# Nanobody recognition of a Staphylococcus aureus acetyltransferase

The target was the ribosomal-protein-L7p-serine acetyltransferase of Staphylococcus aureus.

Target sequence: MFGMKVNGQITLKILEAHDTEALFNLVNRSRNSLREWLPWVDAAEQPSDTRAFIKRGLLQFADGNGFQCGIWYEGTLVGVIGLHEINHMHRKTSLGYYLDKQFEGHGIMTQAVEAFDKVLLR

Starting nanobody, numbered sequentially rather than by an antibody scheme: QVQLQESGGGLVQAGGSLRLSCAGSGRTSSLTDMAWFRQAPGKEREFVSSIEIYTGYTVYRDSVKGRFTIARDNAANAVYLQMNSLKPEDTAVYYCAAFSAARRKAYWGQGTQVTVSS

Folding the sequences together gives this model.
């Protein structure tokens, strides 16, 4: 599954190389929030750093060890939700996420996480 | 509830090498990254290097690329920083850090002093 529509406003899609500009712009406008818990964010100053992140997520997906999704609100990339260490036998994962501060208070992250939990925990 | 302990700092001549170690303990299962930061007197703390726990992907500050190498021990939740070709401007307190994207939280060690004499 490469993407899912959560509702009429929110779509979750695996991040791909053609999303590099959108993700780079998200990171640039979010650095103050992200540096509090993402160690490398201030070293990731070029679009090529963002493309590398997307490529790592795609390789992670191909290896069955997780993936990174964009959170799209009304066509705008506003966040990222990612899964790490998928254990198919025990259905155990670690979920990490970020949402653009300008889009907080709209229930976006809550709905995205709930959609992921329903799909992953079946 | 994540505790980090650095070791390996000290005094070294310019051009020399040091290897820093950081051992993590406690509730480490949600950690996504481990990293090294440093802070020189009168300056803000700055990023040095990081490693993603599940992918092994490394990131380096430009000024240390080619001289420093970060590595981790999967079994021990430990991270190391091999520092080669040290310069006086590398003098700082080096902090180990661990990050959890799921908890949106960073955990910090106490720091270890690295001093590079000319």
């Amino acid at each position: 599954m490469f993407g899912m529509k959560v509702n009429g406003q929110i779509t979750l899609k695996i991040l791909e190389a053609h999303d590099t500009e959108a993700l780079f712009n998200l990171v640039n406008r979010s650095r103050n929030s992200l540096r509090e818990w993402l160690p490398w964010v201030d070293a990731a100053e070029q679009p090529s750093d963002t493309r590398a992140f997307i490529k790592r997520g795609l390789l992670q997906f191909a290896d069955g060890n997780g993936f990174q999704c964009g959170i799209w609100y009304e066509g705008t990339l506003v966040g990222v939700i990612g899964l790490h260490e998928i254990n198919h036998m025990h259905r155990k994962t670690s979920l990490g996420y970020y949402l653009d501060k300008q889009f907080e208070g709209h229930g976006i992250m809550t709905q995205a996480v709930e959609a992921f939990d329903k799909v992953l925990l079946r | 509830q994540v505790q980090l302990q650095e070791s390996g700092g000290g005094l070294v001549q310019a051009g020399g090498s040091l290897r820093l170690s950081c051992a993590g303990s406690g509730r480490t299962s949600s950690l996504t990254d481990m990293a090294w930061f440093r802070q020189a007197p009168g300056k803000e703390r700055e990023f040095v290097s990081s490693i993603e726990i599940y992918t092994g992907y490394t990131v380096y500050r430009d000024s240390v690329k080619g001289r420093f190498t970060i590595a981790r021990d999967n079994a021990a939740n430990a991270v190391y920083l091999q520092m080669n070709s040290l310069k006086p401007e590398d003098t700082a307190v080096y902090y180990c850090a661990a990050f959890s994207a799921a908890r949106r939280k960073a955990y910090w060690g106490q720091g270890t002093q690295v001093t590079v004499s000319s």

All structures and binding outcomes here were computed, with no affinity measurements behind them.

## Tyr57Thr + Ala101Val

The first candidate altered the nanobody's Tyr57, in CDR2, which lay against target Arg56, and Ala101, in CDR3, which met target Trp37. It was predicted to bind more weakly than the starting design and was set aside. No reliable pose emerged. Losing the aromatic surface beside the arginine may have mattered, but either mutation could have been responsible.

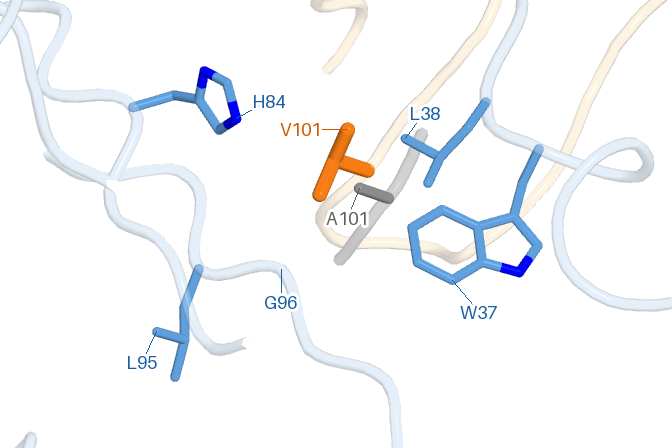
Ala101Val near target Trp37, Leu38 and His84, with the old side chain gray, the new one orange and target residues blue. Each close-up shows one of several predicted models, with close polar atoms joined by dashes; the discussion ignores those that don't recur across predictions.

## Thr32Tyr + Ala102Trp

Thr32 in CDR1 only grazed target His84, while Ala102 in CDR3 brushed target Leu95 and Gly96. With both replaced by aromatics, predicted binding was reduced, and the starting design stayed. The complex could not be modelled with confidence, so crowding by the larger side chains remained a conjecture.

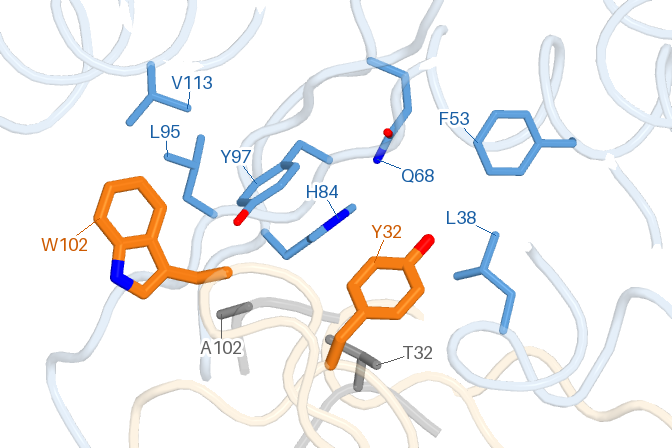
Thr32Tyr and Ala102Trp among target residues including Phe53, His84, Leu95 and Tyr97.

## Phe99Asn

Phe99 in CDR3 rested on Trp37 and Pro39 in a target loop. Its replacement by asparagine was favored by the calculation, and this candidate became the working design.

Asn99 lay against target Trp40 instead. The nanobody's Asp33 also moved from Pro39 to Trp40, Ala35 and Phe47 left Pro39, and Ala106 gained contact with Trp37 and Pro39. The smaller residue seemed to let the target loop settle differently against the nanobody.

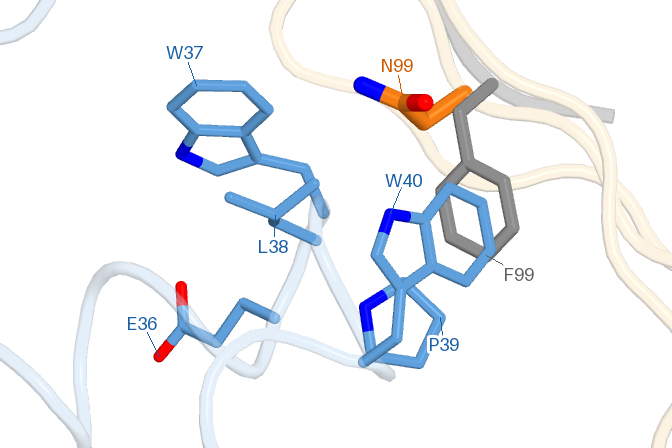
Phe99Asn beside the target loop from Glu36 to Trp40.

## Asp33Phe

Asp33 in CDR1 now sat against target Trp40. The phenylalanine candidate was predicted to bind much more weakly than the working design and was dropped. It had no dependable pose. Although an aromatic ring is a natural partner for tryptophan, the interface as then arranged apparently did not accommodate one.

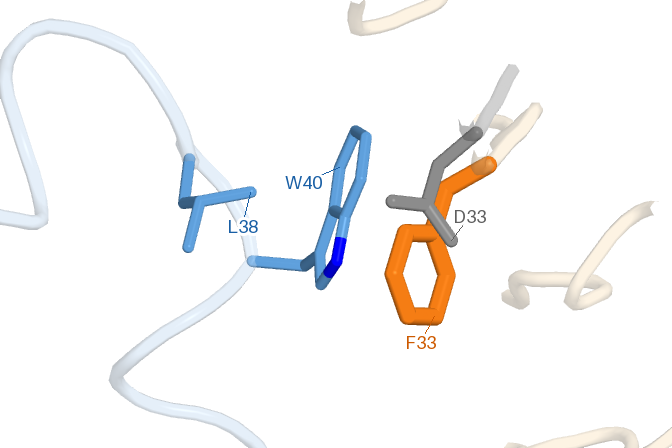
Asp33Phe near target Leu38 and Trp40.

## Ala101Ile + Lys105Arg

Both CDR3 positions faced target Trp37, Ala101 closely and Lys105 only marginally. The pair was disfavored by the calculation and not retained. Ile101 kept Trp37 and reached target Gly96 and Tyr97, while Arg105 remained peripheral. The added contacts did not explain the decline.

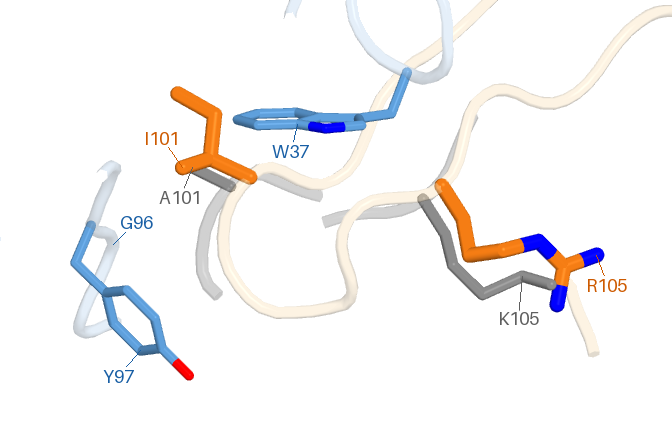
Ala101Ile and Lys105Arg with target Trp37, Gly96 and Tyr97.

## Tyr54Trp + Tyr57Asp

In CDR2, Tyr54 lay against target His84 and Glu85, and Tyr57 against target Arg56. Predicted binding was greatly reduced, so the working design stood. No convincing complex was obtained. Aspartate might have paired with the arginine, but it lacks tyrosine's flat surface; its effect could not be separated from that of the bulkier Trp54.

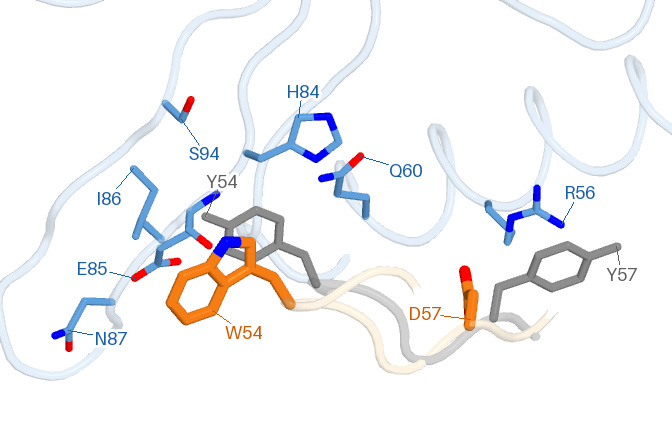
Tyr54Trp and Tyr57Asp near target Arg56, Gln60, His84 and Glu85.

## Ser50Val + Ala102Tyr

Ser50 in CDR2 made glancing contact with target Trp40, as Ala102 did with target Leu95 and Gly96. Predicted binding was essentially unchanged, and neither mutation was kept. Val50 settled against Trp40, and Tyr102 spread over the target's strand residues His84, Ser94, Leu95 and Gly96. Both sites evidently had room, but filling them together brought no net benefit.

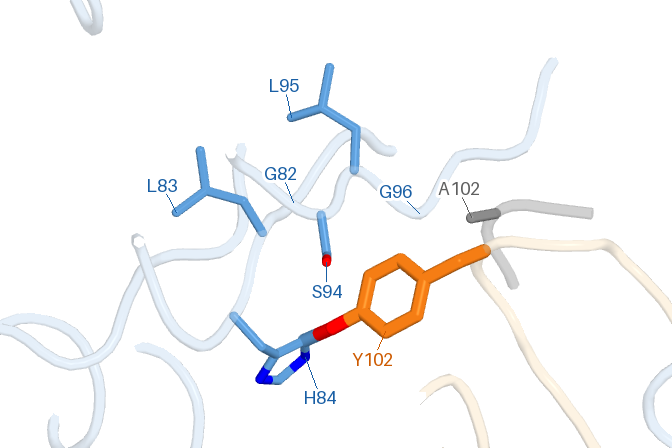
Ala102Tyr beside target His84, Ser94, Leu95 and Gly96.

## Ser100Leu + Arg104Ile

In CDR3, Ser100 lay at the edge of target Trp37, whereas Arg104 leaned on Trp37 and Tyr97 and hydrogen-bonded to the latter. The calculation strongly disfavored this candidate, which was discarded. Its placement was uncertain. Isoleucine has neither arginine's reach nor its side-chain hydrogen-bond donors, a plausible cost, though Leu100 may have contributed.

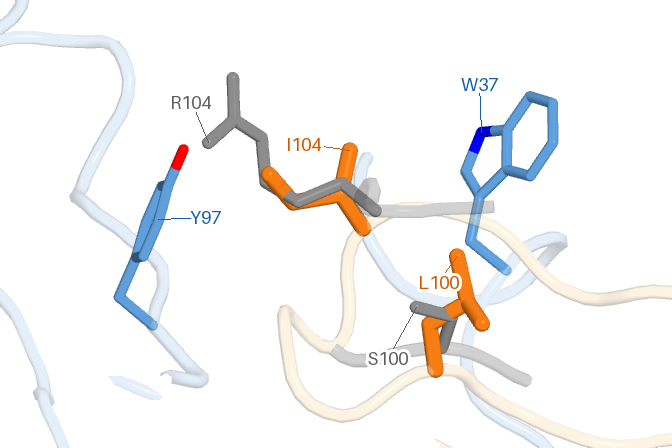
Ser100Leu and Arg104Ile with target Trp37 and Tyr97.

## Tyr57Glu + Ala106Trp

Tyr57 bordered target Arg56, and Ala106 in CDR3 fitted against target Trp37 and Pro39. The candidate was predicted to bind far more weakly and was not adopted. No trustworthy pose was found. Tryptophan may have overfilled the space beside the target loop, and a second candidate with an acid at position 57 had now fared poorly.

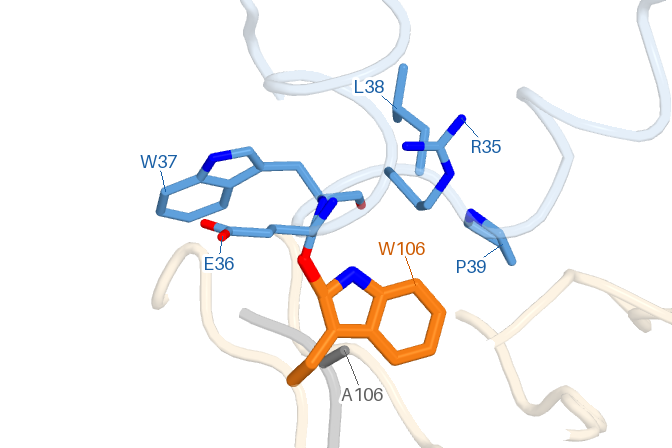
Ala106Trp at the target loop, including Trp37, Leu38 and Pro39.

## Glu52Asp

Glu52 in CDR2 lay against target Arg56 and formed a salt bridge with it. Shortening it to aspartate left predicted binding about the same, and the working design kept glutamate.

The salt bridge survived, suggesting that either acid could serve. Elsewhere, the nanobody's Tyr54 shifted from target His84 and Glu85 to Leu59 and Gln60, its Thr55 left Gln60, and its Ser29 gained a hydrogen bond to Glu85.

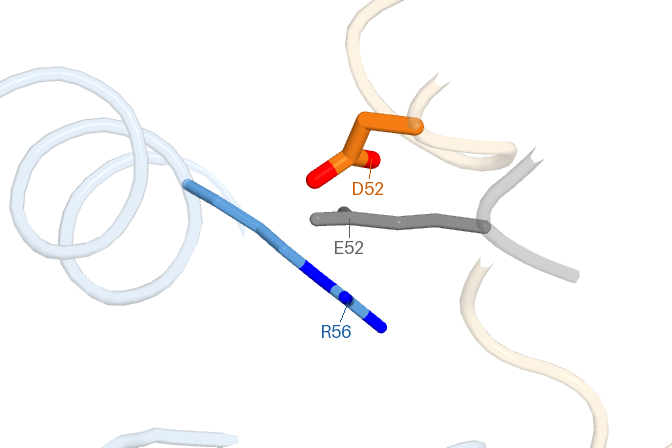
Glu52Asp opposite target Arg56.

## Asn99Tyr

Asn99 sat against target Trp40. With tyrosine in its place, predicted binding was sharply reduced, and asparagine was retained. The model offered no secure pose. Since both phenylalanine and tyrosine ranked below asparagine, a large ring here probably hindered the fit of the target loop.

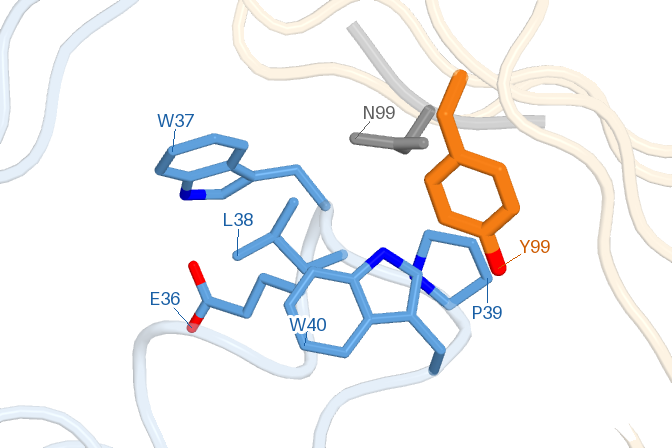
Asn99Tyr near target Trp37, Pro39 and Trp40.

## Ser30Tyr + Tyr57Gln

Ser30 in CDR1 scarcely reached target Ser94, while Tyr57 still flanked target Arg56. This pair was heavily disfavored by the calculation and left behind. The binding mode was unresolved. Threonine, aspartate, glutamate and glutamine at position 57 had all accompanied losses, which suggested a role for the ring, although each had come with another mutation.

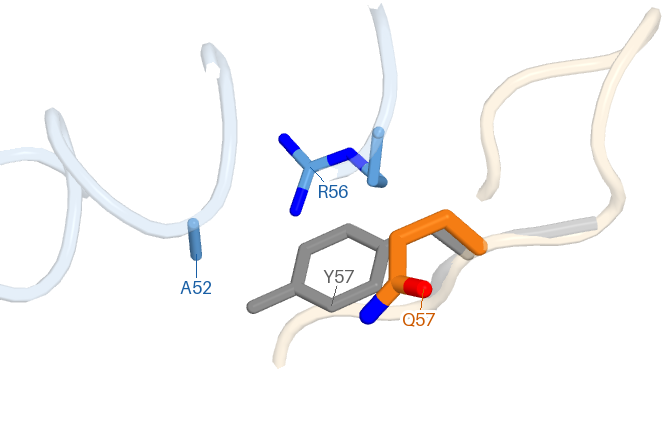
Tyr57Gln beside target Ala52 and Arg56.

## Ser50Arg + Glu52Asp

Ser50 lightly touched target Trp40, and Glu52 held the salt bridge to target Arg56. The candidate was predicted to bind more tightly and became the working design.

Arg50 lay against Trp40, and Asp52 preserved the bridge. The nanobody's Tyr54 exchanged target His84 and Glu85 for the helix residues Arg56, Leu59 and Gln60, while Thr55 lost Gln60. Because Glu52Asp alone had been neutral, the gain pointed to Arg50, alone or in concert with Asp52. Its long, positively charged side chain may have suited the tryptophan's electron-rich ring.

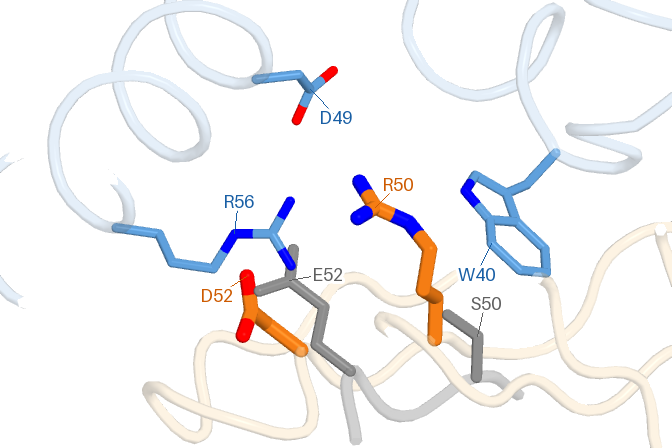
Ser50Arg and Glu52Asp with target Trp40, Asp49 and Arg56.

## Arg50His + Ala106Leu

The nanobody's Arg50 contacted target Trp40, and Ala106 contacted target Trp37 and Pro39. Predicted binding was much reduced, and both mutations were rejected. The complex was poorly defined. Histidine is shorter than arginine and mostly uncharged, while leucine may have crowded the loop; either could account for the loss.

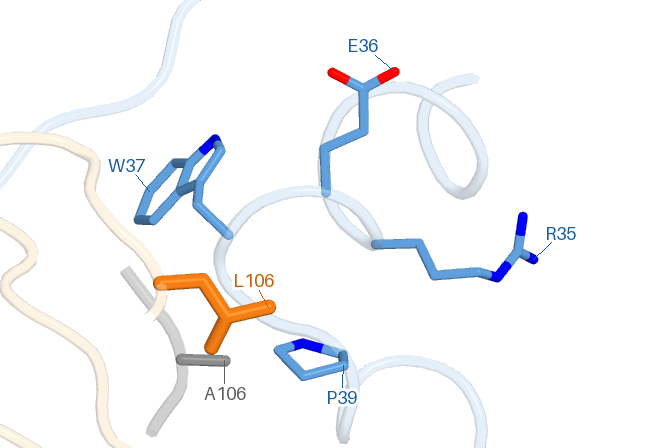
Ala106Leu near target Glu36, Trp37 and Pro39.

## Ala97Asp + Lys105Thr

The nanobody's Ala97, at the base of CDR3, had no persistent target contact, and Lys105 only skimmed target Trp37. The candidate was predicted to bind much more weakly and went no further. It gave no credible pose, and the old contacts offered little explanation. A new charge at the loop's base might have disturbed CDR3 itself.

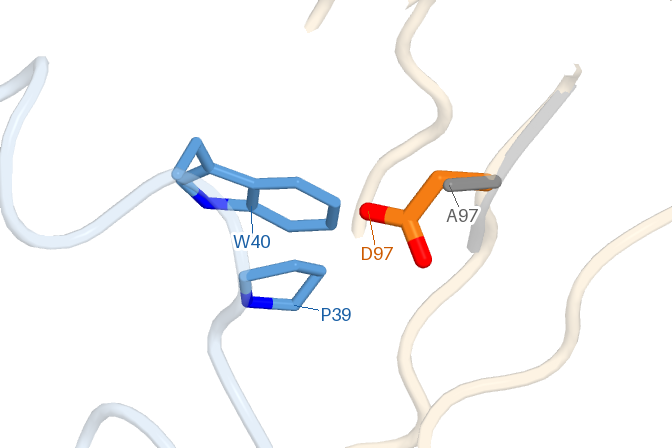
Ala97Asp near target Pro39 and Trp40, with the variant laid onto the earlier design's pose.

## Asp52Leu + Ala106Leu

Asp52 supplied the salt bridge to target Arg56, and Ala106 adjoined target Trp37 and Pro39. The calculation strongly disfavored the two leucines, leaving the working design as it was. No pose could be assigned with confidence. Leucine could not sustain the bridge, but Ala106Leu had also appeared in an earlier large loss, so the cause remained ambiguous.

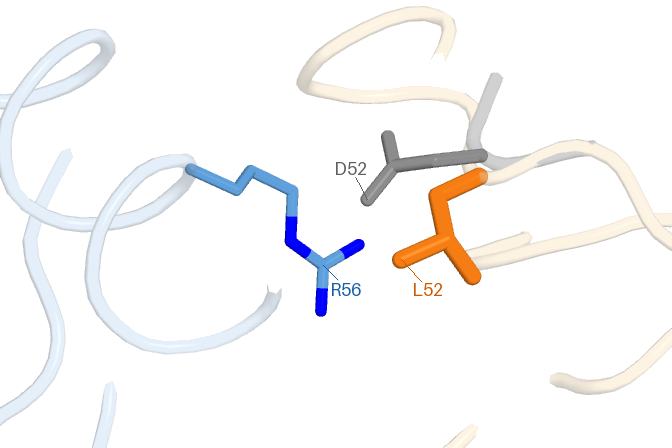
Asp52Leu near target Arg56, with the variant laid onto the earlier design's pose.

## Thr32Ser + Ala101Phe

By this stage, the nanobody's Thr32 lay against target Arg56, while Ala101 still met target Trp37. Predicted binding was improved, and both mutations entered the working design.

Ser32 made a backbone hydrogen bond to Arg56, and Phe101 spanned target Trp37, Phe53 and His84. The nanobody's Asn99 gained a hydrogen bond to target Trp40 and Ala102 reached His84, although Ala35 lost Trp40. A flat ring may have suited this aromatic cluster better than the branched valine and isoleucine tried earlier, but none was tested alone.

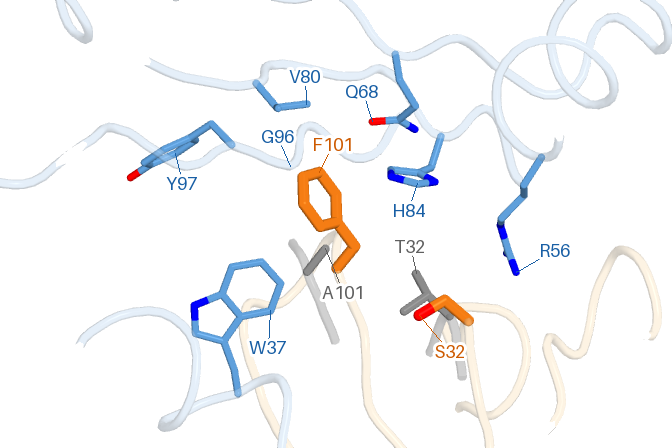
Thr32Ser and Ala101Phe among target residues including Trp37, Arg56, His84 and Tyr97.

## Asp33Phe + Tyr54Leu

Asp33 adjoined target Trp40. Tyr54 covered target Arg56, Leu59 and Gln60 and hydrogen-bonded to target Asp63 and Asn65. This candidate was predicted to bind more tightly and replaced the working design.

Phe33 lay against Trp40, which Ala35 also regained, while Leu54 kept only Arg56 and Gln60. The nanobody's Arg50 switched its salt bridge from target Asp49 to Glu45, and Tyr57 came against Asp49. Ser32 lost its hydrogen bond, and Asn99 lost contact with target Leu38. Asp33Phe alone had been strongly disfavored in an earlier background, so its acceptance probably depended on Leu54, the intervening mutations, or both.

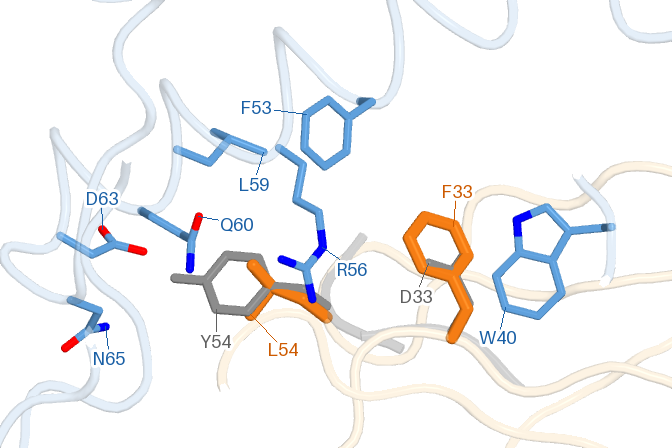
Asp33Phe and Tyr54Leu with target residues including Trp40, Arg56, Leu59 and Gln60.

## The resulting design

The best design overall carried Thr32Ser + Asp33Phe + Ser50Arg + Glu52Asp + Tyr54Leu + Phe99Asn + Ala101Phe. It had a confidently modelled interface and was predicted to bind far more tightly than the starting nanobody.

Final sequence: QVQLQESGGGLVQAGGSLRLSCAGSGRTSSLSFMAWFRQAPGKEREFVSRIDILTGYTVYRDSVKGRFTIARDNAANAVYLQMNSLKPEDTAVYYCAANSFARRKAYWGQGTQVTVSS

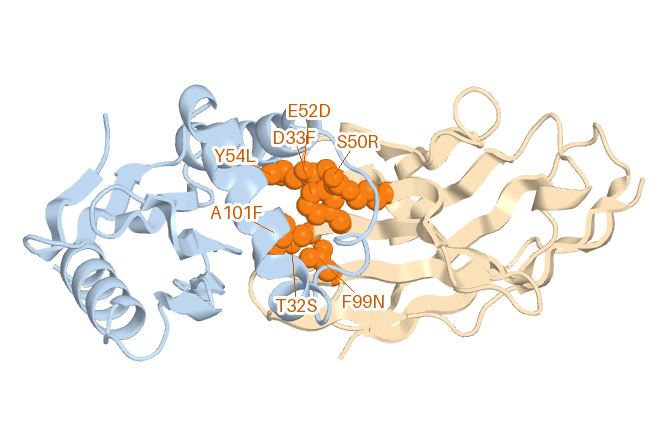
The whole final complex, with the target pale blue, the nanobody pale orange and side chains that differ from the start as orange spheres.

## What the target asked of a binder

The predictions favored enclosing the target loop from Trp37 to Trp40. Around target Trp40, this meant nanobody Arg50, a compact polar Asn99 and, in the final context only, Phe33, alongside framework Phe37 and Phe47. Framework Trp108 met target Pro39. Around target Trp37, the favored design had aromatic Phe101, small Ala106 and Arg104, which hydrogen-bonded to the backbone of target Tyr97.

At the target helix, the predictions favored an acid at nanobody position 52 opposite Arg56, with Leu54 against Arg56 and Gln60, and Tyr57 against Asp49 and Ala52.

The clearest thing to avoid was a large aromatic at nanobody position 99. Paired mutations also argued, less directly, against enlarging Ala106, charging Ala97, or giving up Tyr57, Arg104 or the acid at 52. Extra contact alone did not ensure better predicted binding, and a side chain's value depended on its neighbors.